# Substitutions in a minibinder against an Aspergillus 2EXR domain-containing protein

The surface that this binder covers on its target, a 2EXR domain-containing protein from Aspergillus, is a helical patch of alanines, leucines and tyrosines, bordered by acidic residues and arginine-rich strands. The 71-residue minibinder meets it mainly through its first two helices and the loop between them.

Target sequence: MSYFHYFPSLPAEIRLQIWNLSLPASRVIRITCDRGIKPNSRRYARGFRANHPNPVQLQVNREAREEALREFVPYFRTEVSPHACIYLAPERDTVRLGEAVLAYLGEAERHALQRMIIEVNDYLLFETYGLESLWCMQRLKEVDLIVSQTPVASYHRRDIVEVIRDAFQEYVRNHPQWQIPHVRMVSALGKQMGSFTIDPAEMDTVQPSVLFDGHAG

Starting binder: MNVKDYAENIGDRVDMMIFKHPDDSDDALERFLSNYVRRFSGMNGFSPEEYREFKRKALAMFREMRGENRR

The two are predicted to dock like this:
Amino acid sequence: MSYFHYFPSLPAEIRLQIWNLSLPASRVIRITCDRGIKPNSRRYARGFRANHPNPVQLQVNREAREEALREFVPYFRTEVSPHACIYLAPERDTVRLGEAVLAYLGEAERHALQRMIIEVNDYLLFETYGLESLWCMQRLKEVDLIVSQTPVASYHRRDIVEVIRDAFQEYVRNHPQWQIPHVRMVSALGKQMGSFTIDPAEMDTVQPSVLFDGHAG
Amino acid sequence: MNVKDYAENIGDRVDMMIFKHPDDSDDALERFLSNYVRRFSGMNGFSPEEYREFKRKALAMFREMRGENRR
């Protein structure tokens, strides 16, 4: 017990190091979204929920709170719940969400998130709407796609990694300012399926015949 | 994956489509949804019976959501 009553007498630099080391390490935070319908019949995000509590250091004392706030910033506020937020450290944390929730991200989240895990249960919807949500995320560096779907049709059978890569390439062609994150694809059972990035130099070459190759897959 | 498992989430899919295209006409959205249903069914190997069931449920959900919003 005597060890802890010496904490206030430590040099400030040492106290701040202790607070910093006590902050949550890199986390995977699963976000869900409660959705509603406005009087004008448009859909909206009523609120978001996380599977982890906010860092306790935010409520310990002023010194601990100030150190935590250097890295942990409030996100996921909504108009109907402006005081409810989820504190994230974009430099450390990974946000995990379903593809349907991705569409409901706000501008603050789209501009700050660096790492995501996206549960892709329907790659056609991901191709159509997921990429639209991702291309404006300027700080996004890494995306893991958990893919539970595999094409079956024999003459249209394609490696799902190639299908998703082709979709990213097509989107980059139409949005050349977009810096693609590193994409990893993982099966629902956790097996690595493949990974890719998009090299801008490769975008200037003739596209591989993968789209017209009937024996892929 | 079978039609029953996928149909449990059809509302989320229709919801996202409406959310992303709030100004599209009902005819345009219905055509898009029908094409999506056809492509998704083919890729998942639905039998003709499963395809018809999935299509019926998807269009019914779409019409319900749009019909309630057109007052």

All structures and changes in binding described here come from computation, not from experiment. Each candidate is built on and compared with the reference, the best design so far, which at first is the starting binder.

## R39Q

Binder Arg39, in helix 2, rests against target Leu124. What happens when neutral glutamine replaces it?

The modelled interaction gets stronger, and this candidate becomes the reference. Gln39 still touches Leu124. Elsewhere, binder Asn69 meets target Ile37, while binder Asp15 stops packing against target Arg43. These small shifts do not clearly explain the gain.

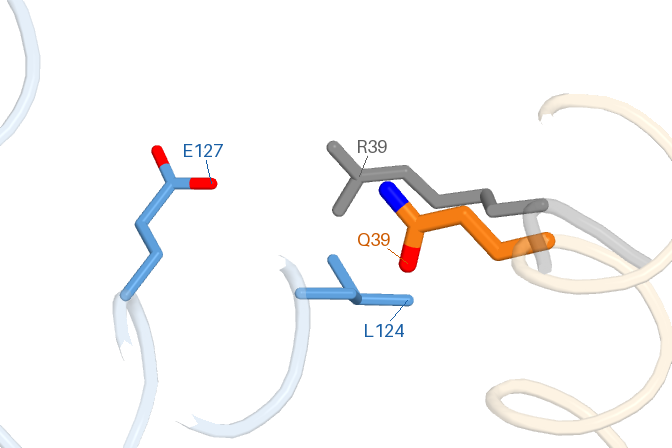
R39Q beside target Leu124 and Glu127, with the old side chain gray, the new one orange and target residues blue. The close-ups each come from a single predicted structure, whose polar contacts are dashed; the description keeps to bonds found in a majority of the models.

## Y36F

Binder Tyr36, in helix 2, hydrogen-bonds to target Asp122 and lies against it, Leu124 and Leu125. How does the design fare without the hydroxyl?

It ranks about the same, so the reference stays. Phe36 has no persistent target contact, and neighboring binder residues Phe40 and Met43 lose some packing. A new hydrogen bond from binder Arg66 to the backbone of target Ser41 may partly compensate.

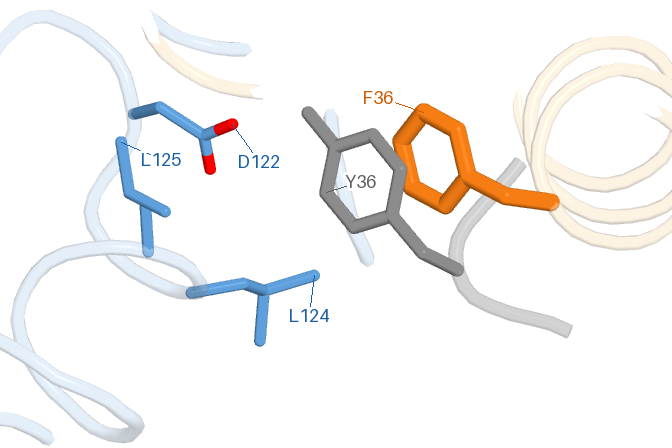
Y36F with target Asp122, Leu124 and Leu125.

## F40M

In helix 2, binder Phe40 contacts target Asp122, Leu124 and Gln149. What does a flexible methionine do in its place?

Predicted binding hardly changes, and Phe40 is kept. Met40 touches only Leu124, while binder Tyr6 gains a hydrogen bond to target Gln149. The aromatic ring appears dispensable here.

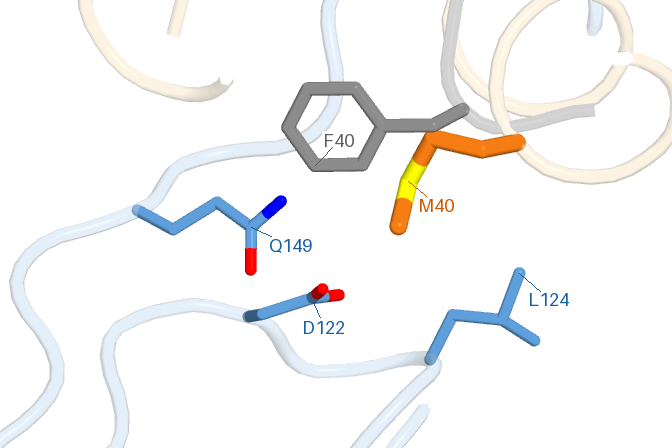
F40M with target Asp122, Leu124 and Gln149.

## M16R

Binder Met16, in helix 1, sits among target Ala100, Ala103, Leu125 and Tyr129. What is the effect of arginine here?

The substitution is expected to reduce affinity greatly and is dropped. The binder can no longer be placed reliably on the target. A likely cause is the cost of burying a large, charged group among mostly nonpolar side chains.

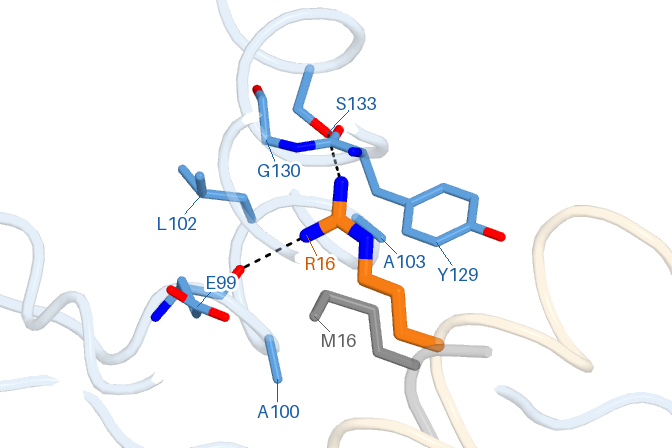
M16R amid target residues including Ala100, Ala103 and Tyr129.

## M16V

What if binder Met16, facing the same alanines, leucine and tyrosine, becomes valine?

This candidate is predicted to bind far better and takes over as the reference. Val16 keeps all of methionine's partners, although binder Arg13 and Asn69 lose some packing. A compact, nonpolar side chain probably fits this site more easily and gives up less flexibility on binding.

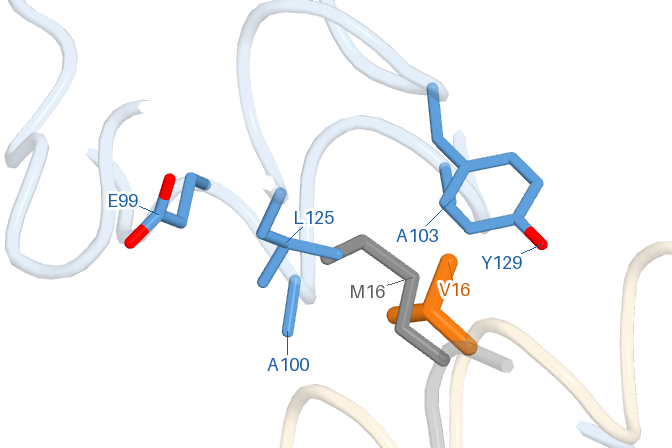
M16V with target Ala100, Ala103, Leu125 and Tyr129.

## Q39R + N44H

In the binder's helix 2, Gln39 now only grazes target Leu124, and Asn44 brushes target Gln149 and Val152. What follows from restoring Arg39 and adding His44?

The pair ranks higher, and both substitutions enter the reference. Arg39 lies against Leu124 and forms a salt bridge with target Glu127, which it lacks in the starting design. His44 remains peripheral, while binder Asn9 gains hydrogen bonds to target Gln149 and the backbone of target Asn121. The bridge may help, but neither substitution can be credited alone, particularly as glutamine outranks arginine in the starting background.

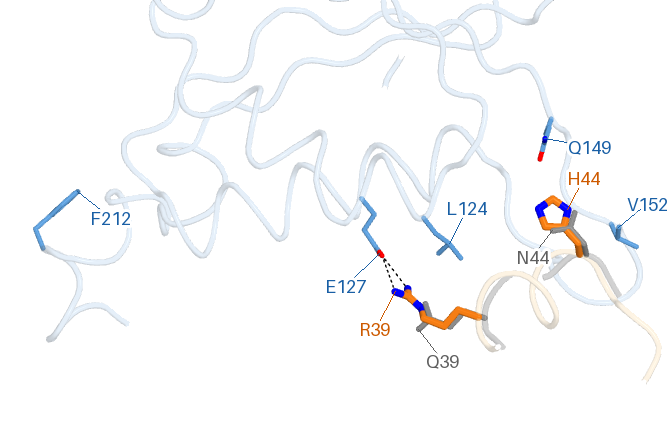
Q39R + N44H with target Leu124, Glu127, Gln149 and Val152.

## M17Q + F19R

In helix 1, binder Met17 scarcely reaches target Tyr129, whereas binder Phe19 nestles against target Arg43, Ala103 and Tyr104. How do glutamine and arginine compare?

The modelled interaction gets weaker, and the reference stands. Gln17 finds no lasting partner. Arg19 forms a salt bridge with target Glu132 but also presses against the like-charged target Arg42. The binder shifts, gaining a salt bridge from its Glu8 to target Arg43 and losing its Asn9 hydrogen bonds. Lost aromatic packing may be responsible, though the pair leaves this open.

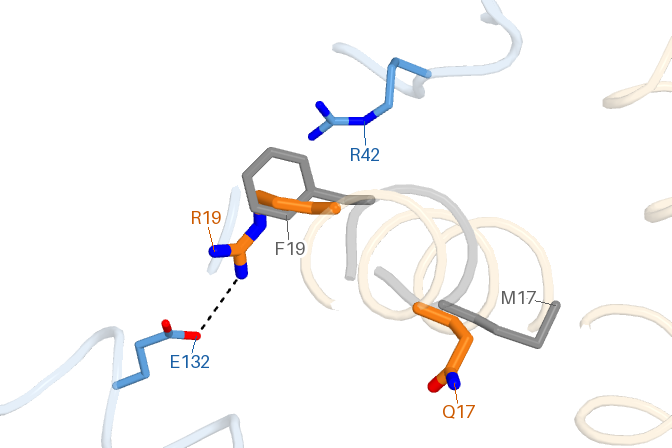
M17Q + F19R with target Arg42 and Glu132, the old binder laid onto the new pose.

## F19L + R39E

Binder Phe19 contacts target Arg43, Ala103 and Tyr104, and binder Arg39 engages target Leu124 and Glu127. What comes of leucine at the first position and a reversed charge at the second?

Expected affinity is about level, and neither substitution is kept. Leu19 retains the ring's partners, suggesting that a sizable aliphatic group can serve. Glu39 loses the bridge and only skims Leu124. Binder Lys20 also loses its bridge to target Glu132, but binder His44 gains packing and a hydrogen bond with target Gln149, so gains and losses may cancel.

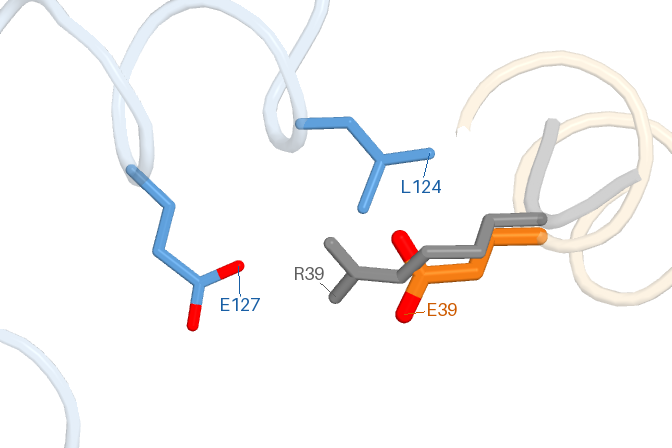
R39E with target Leu124 and Glu127.

## F19R

What happens when arginine replaces binder Phe19, beside target Arg43, Ala103 and Tyr104, with no accompanying substitution?

The candidate is predicted to bind worse and is set aside. Arg19 again pairs with target Glu132, the binder shifts, and its Tyr6 and Asn9 lose contact with target Gln149. The salt bridge apparently cannot repay the loss of the ring's packing.

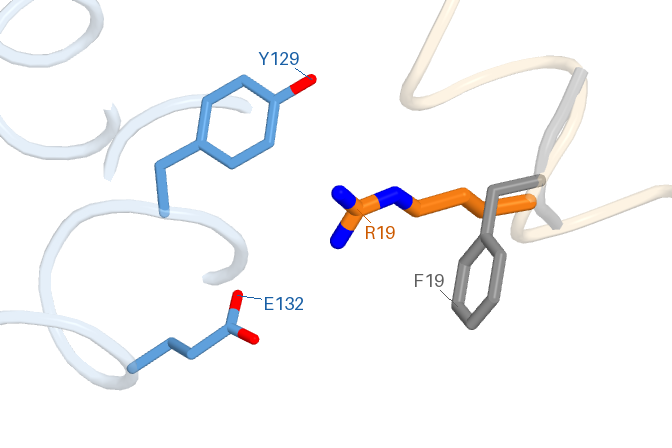
F19R with target Tyr129 and Glu132, the old binder laid onto the new pose.

## K20R

Binder Lys20, at the end of helix 1, lies along target Tyr129 and forms a salt bridge with target Glu132. How does arginine perform here?

The ranking is essentially unchanged, so Lys20 stays. Arg20 preserves both interactions, adds packing against Glu132 and hydrogen-bonds to target Ser133. Either long, positive side chain seems adequate, and the extra contacts bring no evident benefit.

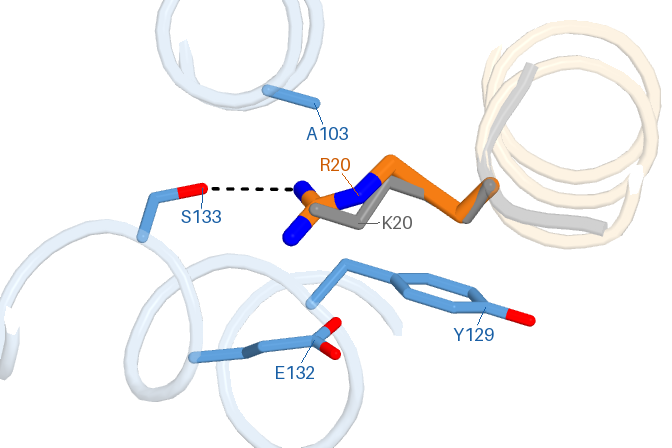
K20R with target Tyr129, Glu132 and Ser133.

## Y6N + R39M

Binder Tyr6, in helix 1, touches target Gln149, while binder Arg39 meets target Leu124 and Glu127. Where do asparagine and methionine leave the design?

It ranks lower, and the reference is retained. Asn6 makes no stable target contact, and Met39 keeps Leu124 but cannot form the salt bridge. Either loss could matter, despite new packing by binder Asn9 and Asn69.

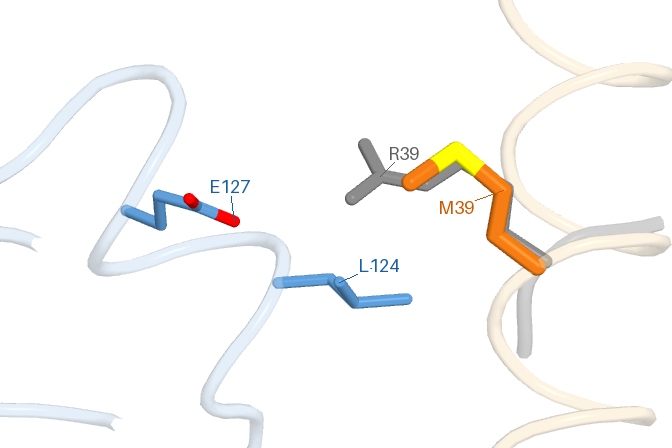
R39M with target Leu124 and Glu127.

## M17W + P22Y

Binder Met17 lightly contacts target Tyr129, and binder Pro22, in the loop after helix 1, leans on target Arg42. What do aromatic residues at both positions bring?

The modelled interaction gets much weaker, and the pair is discarded. No dependable bound arrangement emerges. The bulky rings may crowd the interface, or the loop may need proline's rigidity, but the two substitutions cannot be separated.

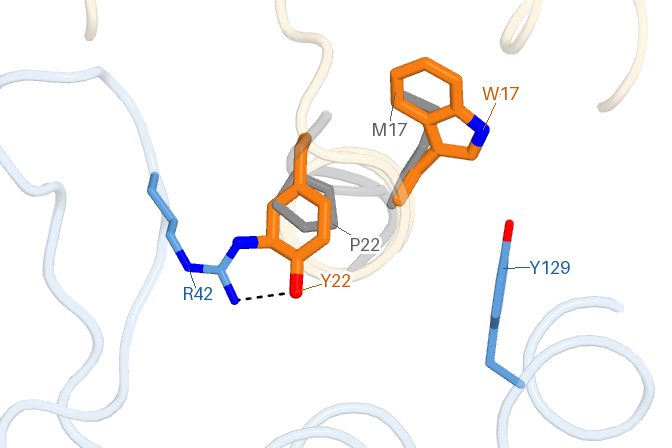
M17W + P22Y with target Arg42 and Tyr129.

## F40Y

Binder Phe40 now rests on target Asp122 and Leu124. What does adding a hydroxyl do?

It is expected to reduce affinity, so Phe40 remains. Tyr40 touches the same residues, and the contacts do not explain the drop. Since methionine is tolerated, one possibility is that a polar tip is poorly accommodated here.

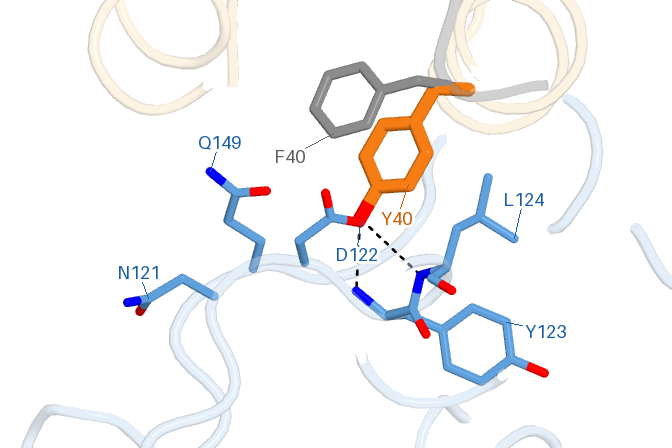
F40Y amid target residues including Asp122, Leu124 and Gln149.

## F19N

How does a small, polar asparagine fare where binder Phe19 meets target Arg43, Ala103 and Tyr104?

This candidate ranks far lower and is not carried forward. Asn19 keeps only Arg43. Binder Val16 also loses target Ala103, which binder Lys20 now touches. The amide is probably too small and polar to cover the patch.

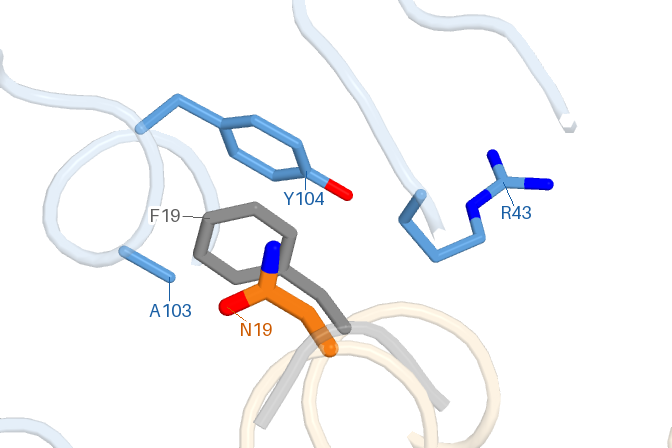
F19N with target Arg43, Ala103 and Tyr104.

## F19E

Binder Phe19 adjoins the positively charged target Arg43, along with Ala103 and Tyr104. What is the result of placing glutamate there?

Predicted binding is far worse, leaving the reference in place. The binder's position becomes too uncertain to assign contacts. Any attraction to Arg43 is presumably outweighed by lost packing and the cost of stripping water from a carboxylate.

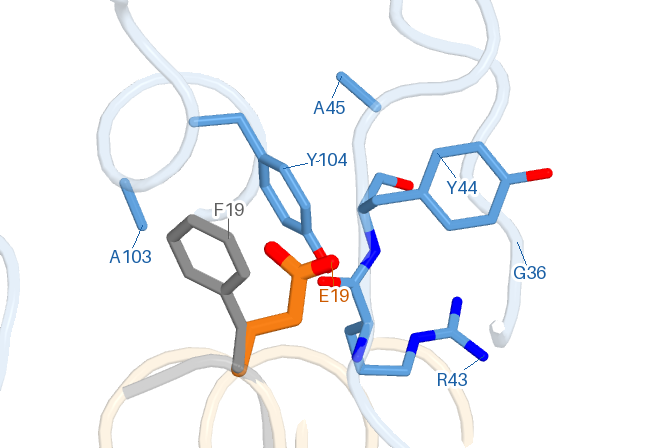
F19E laid onto the earlier design's pose, with target Arg43, Ala103 and Tyr104.

## F19V + M65W

Binder Phe19 covers target Arg43, Ala103 and Tyr104, while binder Met65, in helix 3, just reaches target Ile37 and Arg43. What happens when the first shrinks to valine and the second grows to tryptophan?

The pair is expected to reduce affinity sharply and is not adopted. No trustworthy placement of the binder results. Valine may be too short or tryptophan too bulky, but neither is tested alone.

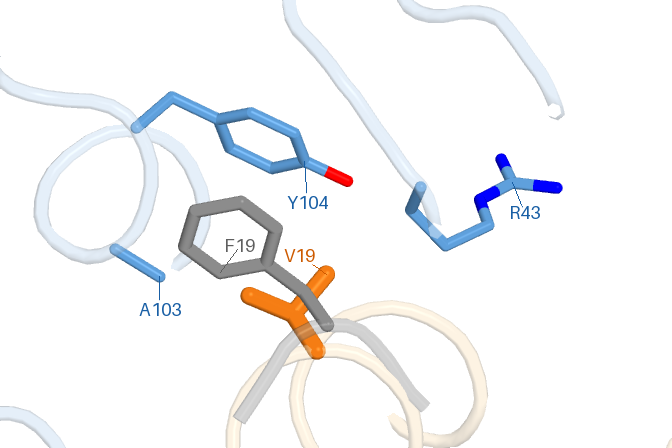
F19V with target Arg43, Ala103 and Tyr104.

## What this target wants from a binder

The best design carries M16V + N44H relative to the start, with position 39 back at arginine. It is predicted to bind far better than the starting binder, and its interface is modelled with confidence.

Final binder: MNVKDYAENIGDRVDVMIFKHPDDSDDALERFLSNYVRRFSGMHGFSPEEYREFKRKALAMFREMRGENRR

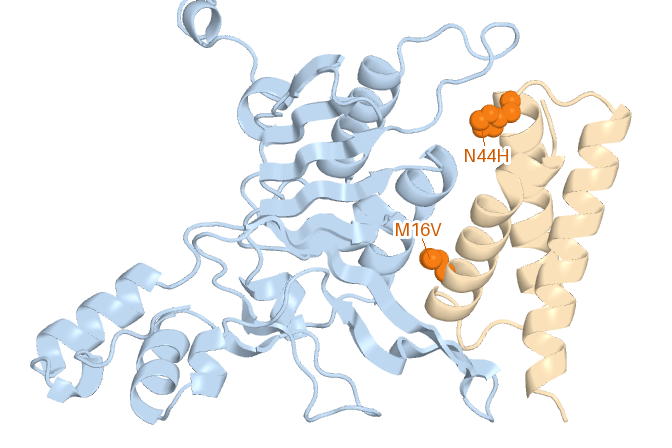
The final complex, with the target pale blue, the binder pale orange and side chains that differ from the start as orange spheres.

The predictions favor nonpolar side chains at binder positions 16 and 19, over the patch around target Ala103. Position 16 does best with compact valine. Position 19 suits phenylalanine, with leucine tolerated in a paired substitution. On helix 2, binder position 40 accepts phenylalanine or methionine against target Leu124, and binder Tyr36 can spare its hydroxyl.

Around this core, the favored design matches charges: binder Asp15 with target Arg35 and Arg43, binder Asp23 with target Arg42, binder Lys20 (or arginine) with target Glu132, and binder Arg39 with target Glu127. The worth of each bridge is uncertain, and the preference at position 39 seems to depend on context.

The predictions argue against arginine at binder position 16, charged or small polar residues at 19, and tyrosine at 40. They also disfavor Y6N + R39M, M17W + P22Y and F19V + M65W as pairs. Overall, they reward a well-fitted nonpolar core more clearly than extra polar contacts at its edge.